# Stepwise replacements in a minibinder against a head decoration protein

Target, a head decoration protein from Bacillota: MPAYESVPYDNLIAGMVQPIVTQSIIIEPATGAVFTRGTVMARTGFATDGTWICTIVDSAAAGAAQKVPVAVLADEIVDASTVQQRATVYTQGEFNREALIFGGTDTIANHEAALNNAKIYTKRVVN

Starting binder: SEEEDLRPQVYKMHETMKAMRKKAQSAEGPDAEEERREIYEQMQKNHQAIKPVLRRLWAVARERREREAEEEQ

A model of the two together, with the target as the first chain:
């Protein structure tokens, strides 16, 4: 049986009591669409095969769907500024609230309740 | 444009973070635990510095889209 190495330091994942659930998403091309690990994503649509189409959550967005957090970006960086990208997100888990990144001028206060309802739990990490 | 200036900054900050992660993972010897802790503290600071750059990039891109949508009416 292969030995599992300890998970490298990761400012984002805060615990392992709740299951960590992942899935693939699509990010459509748009100028400025560069996202890093910990970005809180909203689902704005679905591809033909049902894959979620996502972008950064923003409570000031014009569309209602972009105001609703559904996932946290797992990849270190995704650059969809010129081409469509596939990425991995967490749809469930326990995350360091200081590592989450929100669009616009949003803070954790804007989204904490909705994140909890989506099984995305936020915690303070003590050094 | 500001978008063209900010995007390379995000990449540079990400590459710095990636290098720090590799250094922490490879730390060895009697001081490895202290070295890892120091690197992780610096990584947390760099992550907080990346946030405003990303938010500015997203804000600039949104303002451009809104202006272009207004011009199309």
């Amino acid at each position: 049986m292969p030995a599992y190495e300890s998970v490298p330091y990761d400012n984002l994942i805060a615990g392992m009591v709740q299951p960590i659930v992942t899935q693939s998403i699509i990010i459509e091309p748009a100028t400025g669409a560069v996202f890093t690990r910990g970005t809180v994503m909203a689902r704005t649509g679905f591809a033909t095969d049902g894959t979620w189409i996502c972008t950064i959550v923003d409570s000031a967005a014009a569309g209602a769907a972009q105001k609703v957090p559904v996932a946290v970006l797992a990849d270190e960086i995704v650059d969809a500024s010129t081409v469509q990208q596939r990425a991995t997100v967490y749809t469930q888990g326990e995350f360091n609230r200081e590592a989450l990144i929100f669009g616009g001028t949003d803070t954790i206060a804007n989204h904490e309740a909705a994140l909890n309802n989506a099984k995305i739990y936020t915690k303070r990490v003590v050094n | 444009s500001e978008e063209e200036d900010l995007r390379p900054q995000v990449y540079k900050m990400h590459e710095t973070m990636k290098a720090m992660r590799k250094k922490a993972q490879s730390a060895e010897g009697p001081d490895a635990e202290e070295e890892r802790r120091e690197i992780y503290e610096q990584m947390q600071k760099n992550h907080q510095a990346i946030k405003p750059v990303l938010r500015r990039l997203w804000a600039v891109a949104r303002e451009r889209r809104e202006r272009e949508a207004e011009e199309e009416q």

All structures and binding outcomes here are computational predictions, and none comes from an assay.

## Step 1: R55→M

Introducing R55→M is predicted to lower binding sharply. From the binder's second helix, R55 hydrogen-bonds to the backbone of the target's F102 and D106. Methionine has no side-chain donor and only grazes target G104, which suggests that this loop needs a polar partner. The starting binder remains the working design.

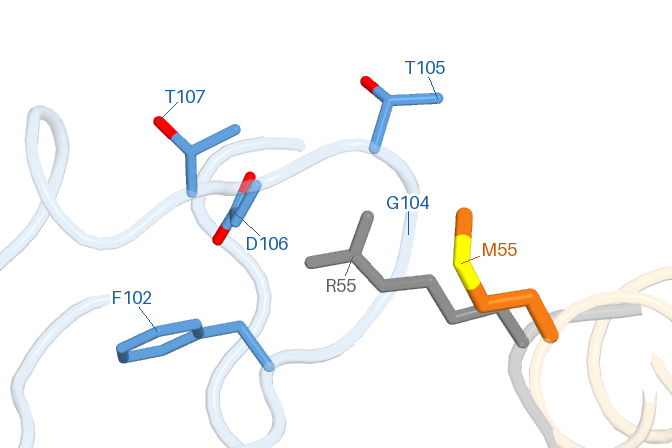
R55→M near target F102, G104 and D106, with the old side chain gray, the new one orange and target residues blue. Throughout, dashed lines are the polar contacts of just the one model drawn; the text follows the consensus of the predictions, so the two can differ.

## Step 2: K51→R

K51→R is expected to weaken the complex greatly. Binder K51, also in the second helix, rests against target I101 and hydrogen-bonds to the backbone of E98 and L100. Arginine keeps the charge and the contacts with I101 and E98 but loses the bond to L100. Its larger, flat tip may fit poorly here, and the replacement is dropped.

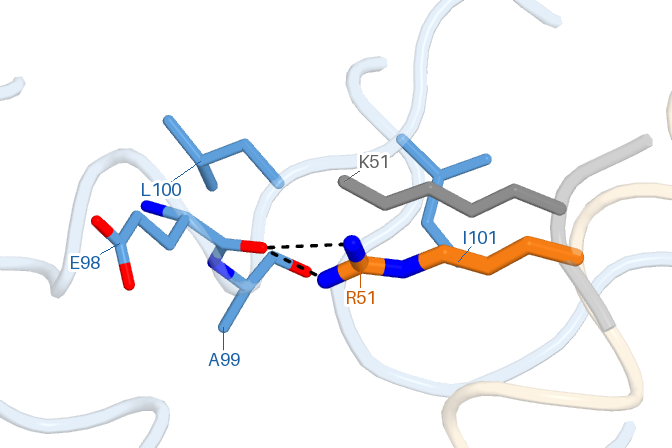
K51→R beside target E98, L100 and I101.

## Step 3: R7→Y + V10→W + Q44→L + K51→L

The predicted change in binding for this set is a large decrease. In the working design, R7 forms a salt bridge with target D79 and K51 bonds to the target backbone, while V10 and Q44 make only light contact. The variant cannot be placed reliably on the target, so no single replacement can be blamed. The set is discarded.

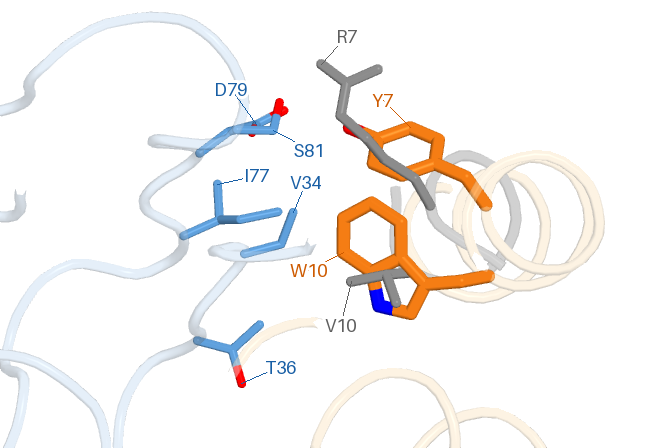
R7→Y + V10→W laid onto the earlier design's pose, near target V34, T36, I77 and D79.

## Step 4: H47→Q

For the H47→Q variant, predicted affinity rises relative to the working design. Histidine, in the second helix, bonds to the backbone of target A99 and lies against A99 and I101. Glutamine gives up I101, keeps A99 and adds a hydrogen bond to the backbone of target R37. Its flexible amide plausibly spans these backbone groups better than a ring does. This variant becomes the working design.

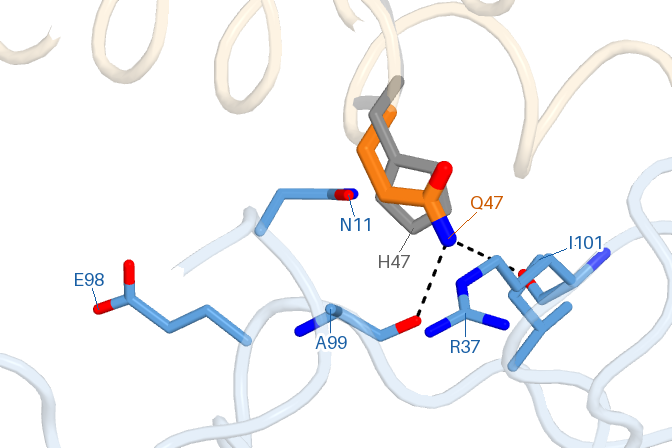
H47→Q among target R37, A99 and I101.

## Step 5: R21→I

For modelled binding, R21→I is very harmful. From the first helix, R21 forms salt bridges with the target's D10 and E76, despite the like charge of target R37 nearby. Isoleucine merely brushes target Y9, and binder Q47 loses its bond to target R37. A new contact between binder M43 and target Y9 apparently cannot replace the charge pairing, so R21 stays.

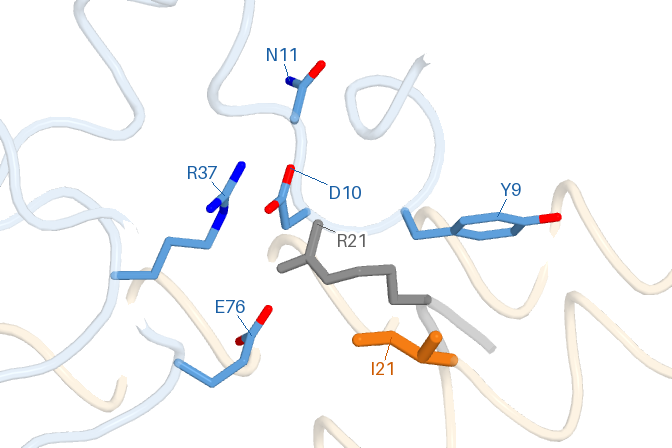
R21→I near target Y9, D10, R37 and E76.

## Step 6: Q25→H

Q25→H renders the binder neither more nor less potent in the prediction. This first-helix position trades a faint contact with target P8 for an equally faint one with Y9. Little seems to be at stake with either side chain, and the working design keeps Q25.

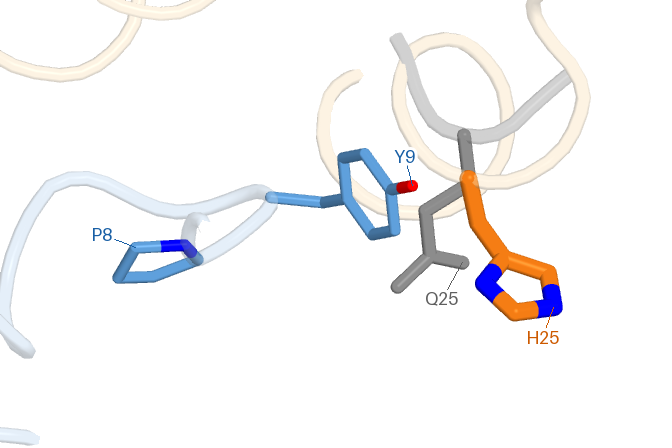
Q25→H beside target P8 and Y9.

## Step 7: R55→F

Introducing R55→F is predicted to lower binding steeply. The ring only skims target I101 and F102, arginine's backbone hydrogen bonds disappear, and binder W58 loses contact with target G103. Binder H14 gains a bond to the backbone of target E76, but as with methionine, hydrophobic bulk seems a poor substitute for a donor. R55 is retained.

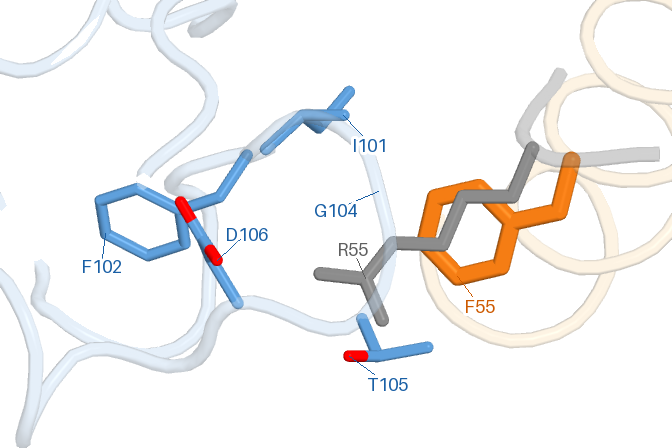
R55→F near target I101, F102 and D106.

## Step 8: M43→Q

M43→Q is expected to leave the strength of the complex about unchanged. Either side chain reaches only lightly from the second helix to target N11. Elsewhere, binder K18 gains contact with target E76 and the backbone of binder Y40 bonds to target N11, while Y40 loses target Y9 and Q47 loses its bond to target R37. These shifts may cancel, and the replacement is not adopted.

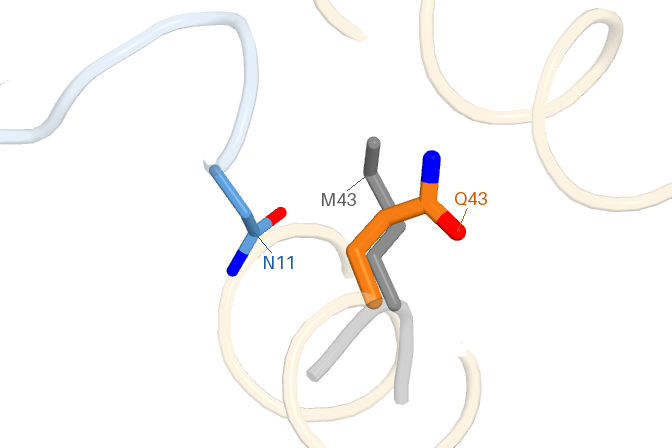
M43→Q beside target N11.

## Step 9: H14→F + R21→E + Y40→L + I50→H

The computed effect of this set is a large loss of binding, with no dependable bound arrangement. Beforehand, binder H14 lies against target E76 and I77, Y40 against Y9 and D10, and I50 just reaches T36. Glutamate at 21 would face the acidic D10 and E76 that arginine pairs with. Repulsion is plausible, but this step does not isolate it. The working design stands.

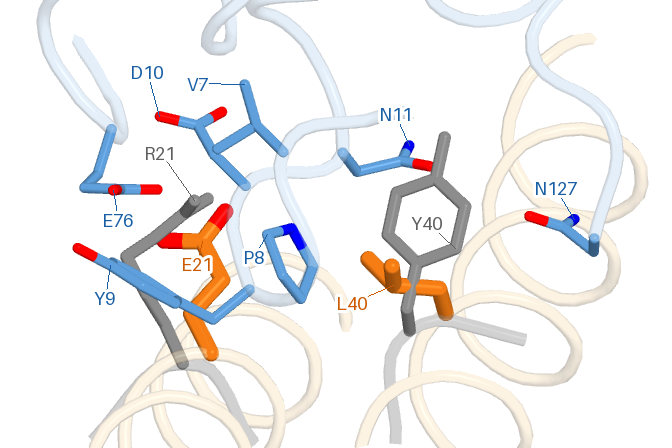
Y40→L + R21→E near target Y9, D10 and E76.

## Step 10: K51→L

For the K51→L variant, predicted affinity falls far below that of the working design. Leucine cannot make lysine's bonds to the backbone of target E98 and L100, and it hardly reaches I101. Binder Q47 gains contact with I101 but loses its bond to target R37, and binder Q48 loses its bond to target E98. Leucine appears to surrender polar contacts without fitting snugly in return, and it is dropped.

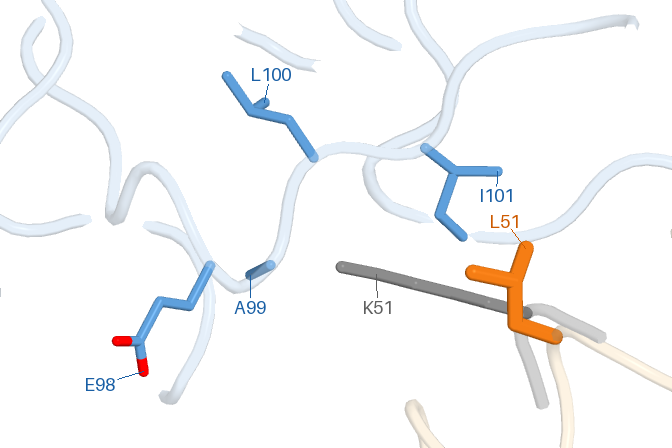
K51→L beside target E98, L100 and I101.

## Step 11: R7→Y + E41→D + R55→A + A61→V

For modelled binding, this combination is severely harmful, and no trustworthy placement emerges. It removes the side chains that pair with target D79 and bond to the F102 loop. It also shortens binder E41, near target N127, and enlarges A61, which sits against target T31. Losing R55 is a reasonable suspect given steps 1 and 7, though the effects cannot be separated. Nothing carries forward.

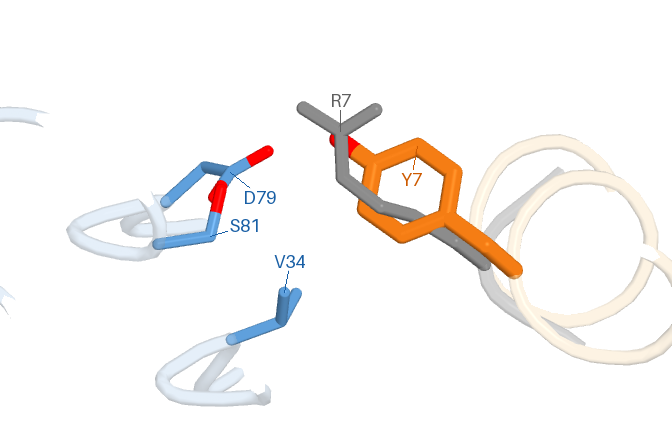
R7→Y laid onto the earlier design's pose, near target V34, D79 and S81.

## Step 12: Q25→H + Y40→F + M43→Q + K51→I

This set renders the binder more potent in the prediction. Binder H25 now settles against target Y9, and Q43 against N11. At binder position 40, phenylalanine leaves Y9, keeps D10 and adds V7, N11 and V125. I51 loses lysine's hydrogen bonds but, unlike leucine, stays in firm contact with target I101.

Broader packing may explain the gain. Q25→H and M43→Q were each neutral alone and the other two were never isolated, so the credit belongs to the group. All four enter the working design.

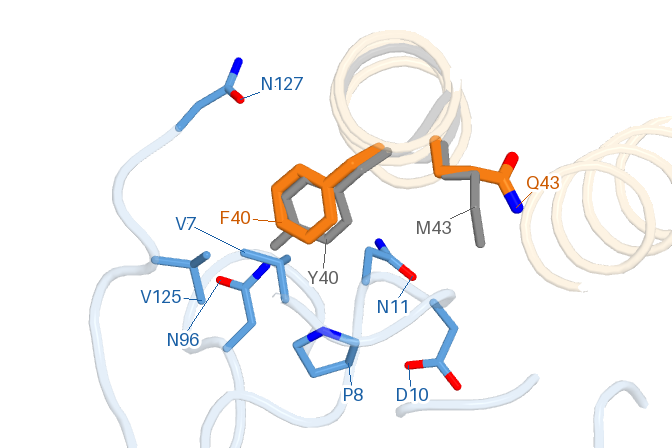
Y40→F + M43→Q among target V7, D10, N11 and V125.

## Step 13: R7→Y + Q43→S + Q47→K + I50→V

Introducing this set is predicted to lower binding greatly. Y7 gives up the salt bridge with target D79, instead bonding to the backbone of G32 and lying against V34 and S81. The shorter S43 and V50 make no lasting contact, and K47 keeps the bond to target R37 but loses A99. The binder shifts on the target, gaining some contacts while its Y11 loses target I77 and its F40 loses V125. The cause cannot be narrowed to one replacement, and the set is dropped.

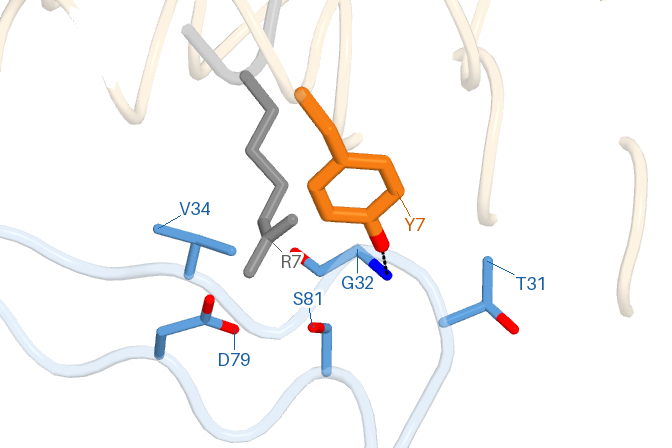
R7→Y near target G32, V34, D79 and S81.

## Step 14: R65→A

R65→A is expected to weaken the complex. Late in the second helix, R65 hydrogen-bonds to the backbone of target T31, which alanine can touch but cannot bond to with its side chain. Elsewhere, binder R7 trades contact with target V34 for a bond to S81, and W58 loses target G103. The missing bond to T31 is a likely cause, and R65 stays.

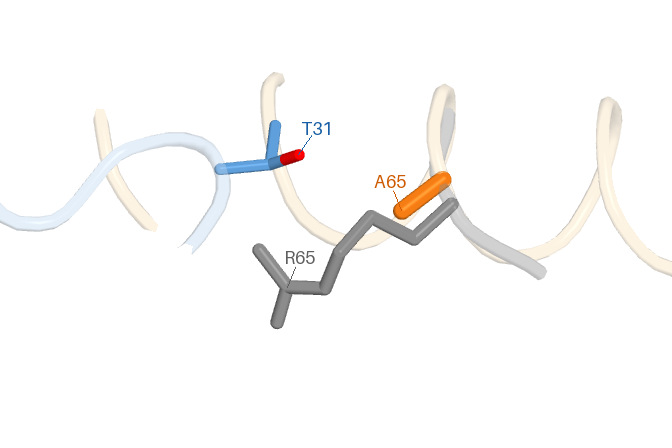
R65→A beside target T31.

## Step 15: H14→S

The predicted change in binding for H14→S is an increase. Histidine leans from the first helix on target E76 and I77. Serine keeps I77 and hydrogen-bonds to the backbone of E76. Binder K18 also gains contact with E76, and the binder's own R37 engages target N127, although R7 loses target V34 and W58 loses G103. A small hydroxyl side chain may let the helix seat more comfortably. S14 joins the working design.

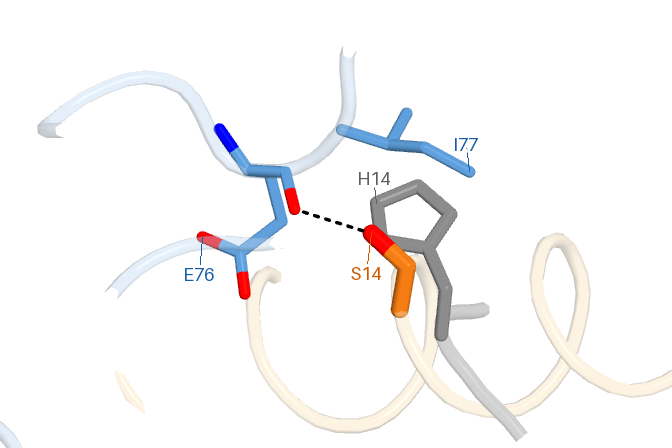
H14→S beside target E76 and I77.

## Step 16: R55→K

For the R55→K variant, predicted affinity stays about level. Arginine now bonds to the backbone of target F102, G104 and D106, and lysine keeps the bonds to F102 and G104. Binder Q43 loses a bond to target Y9. Set against methionine and phenylalanine, this suggests that a long, positively charged donor is what matters. The working design keeps R55.

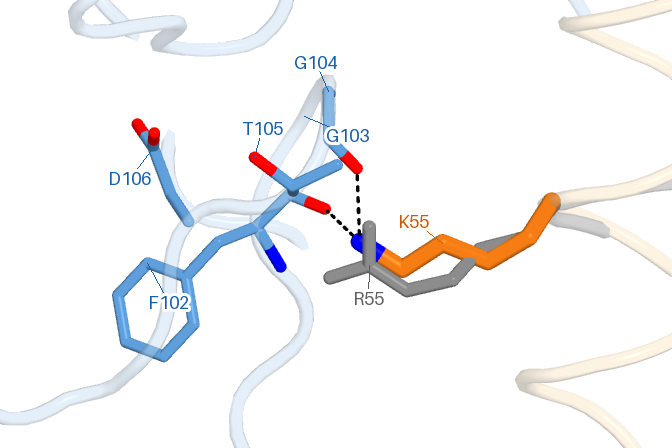
R55→K near target F102, G104 and D106.

## Step 17: D5→E

For modelled binding, D5→E is inconsequential. Neither side chain makes sustained contact with the target from this early position in the first helix, and the charge is conserved. D5 stays.

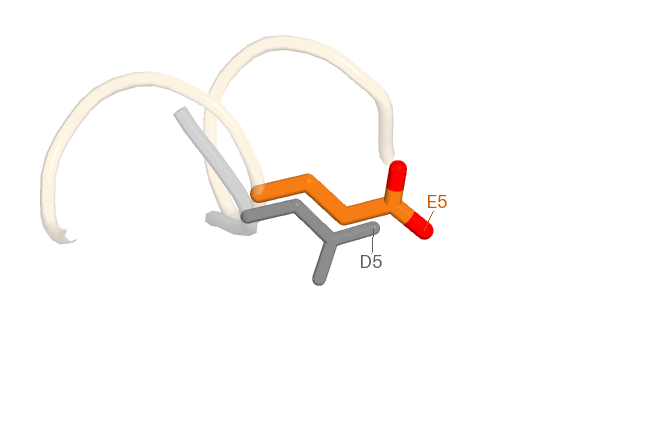
D5→E, with no target residue close enough to be drawn.

## Step 18: Y11→R + H25→R + I51→K + E72→S

This set leaves the binder about equally potent in the prediction. Binder R11 keeps contact with target I77 and swaps tyrosine's hydrogen bond to D79 for a salt bridge. R25 lies against target Y9 as histidine did, K51 restores the bonds to the backbone of target E98 and L100, and position 72 stays clear of the target. These look like comparable ways to serve the same sites, though gains could be masking losses. The set is not adopted.

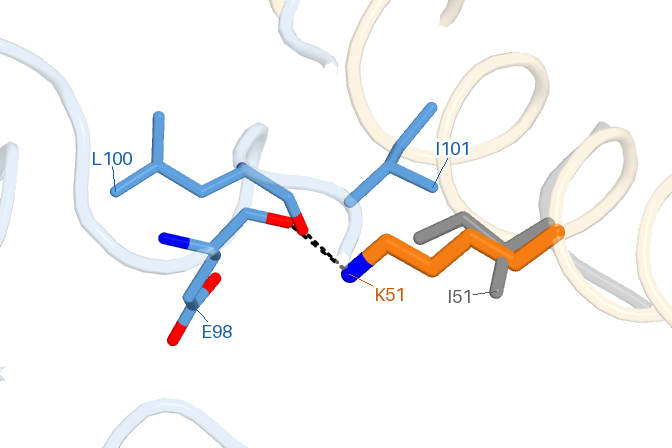
I51→K beside target E98, L100 and I101.

## The final design

The best design is the one from step 15, carrying H14→S + Q25→H + Y40→F + M43→Q + H47→Q + K51→I. It is predicted to bind far better than the starting binder, with a confidently modelled interface.

Final sequence: SEEEDLRPQVYKMSETMKAMRKKAHSAEGPDAEEERREIFEQQQKNQQAIIPVLRRLWAVARERREREAEEEQ

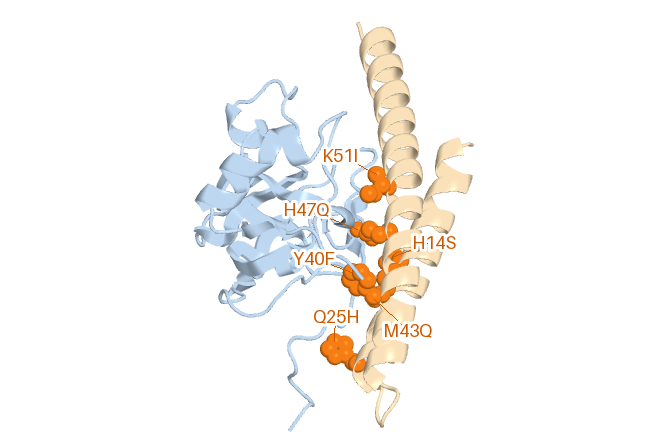
The whole final complex, with the target pale blue, the binder pale orange and side chains that differ from the start as orange spheres.

## What this target wants from a binder

The predictions favor hydrogen bonds to the target's exposed backbone. Binder position 55 suits arginine or lysine for the F102 loop, 47 suits glutamine for target R37 and A99, 14 suits serine for target E76, and 65 suits arginine for target T31. They also favor arginine at 21, between the acidic target residues D10 and E76. Binder R7 and Y11 both engage target D79, although neither was replaced alone.

Packing supplies the rest of the modelled interface. Binder H25, F40 and Q43, favored as a group with I51, cover the target's Y9 to N11 stretch, with F40 also reaching V125 and N127. Binder L54, L57 and W58, never varied, cover target V34 to T36, I56 and I101. Position 51 accepts lysine or, with the accompanying replacements, isoleucine, both of which stay against target I101.

The predictions argue against methionine or phenylalanine at 55, isoleucine at 21, alanine at 65, and arginine or leucine at 51. Every set containing R7→Y also fared badly, though its own share is unknown.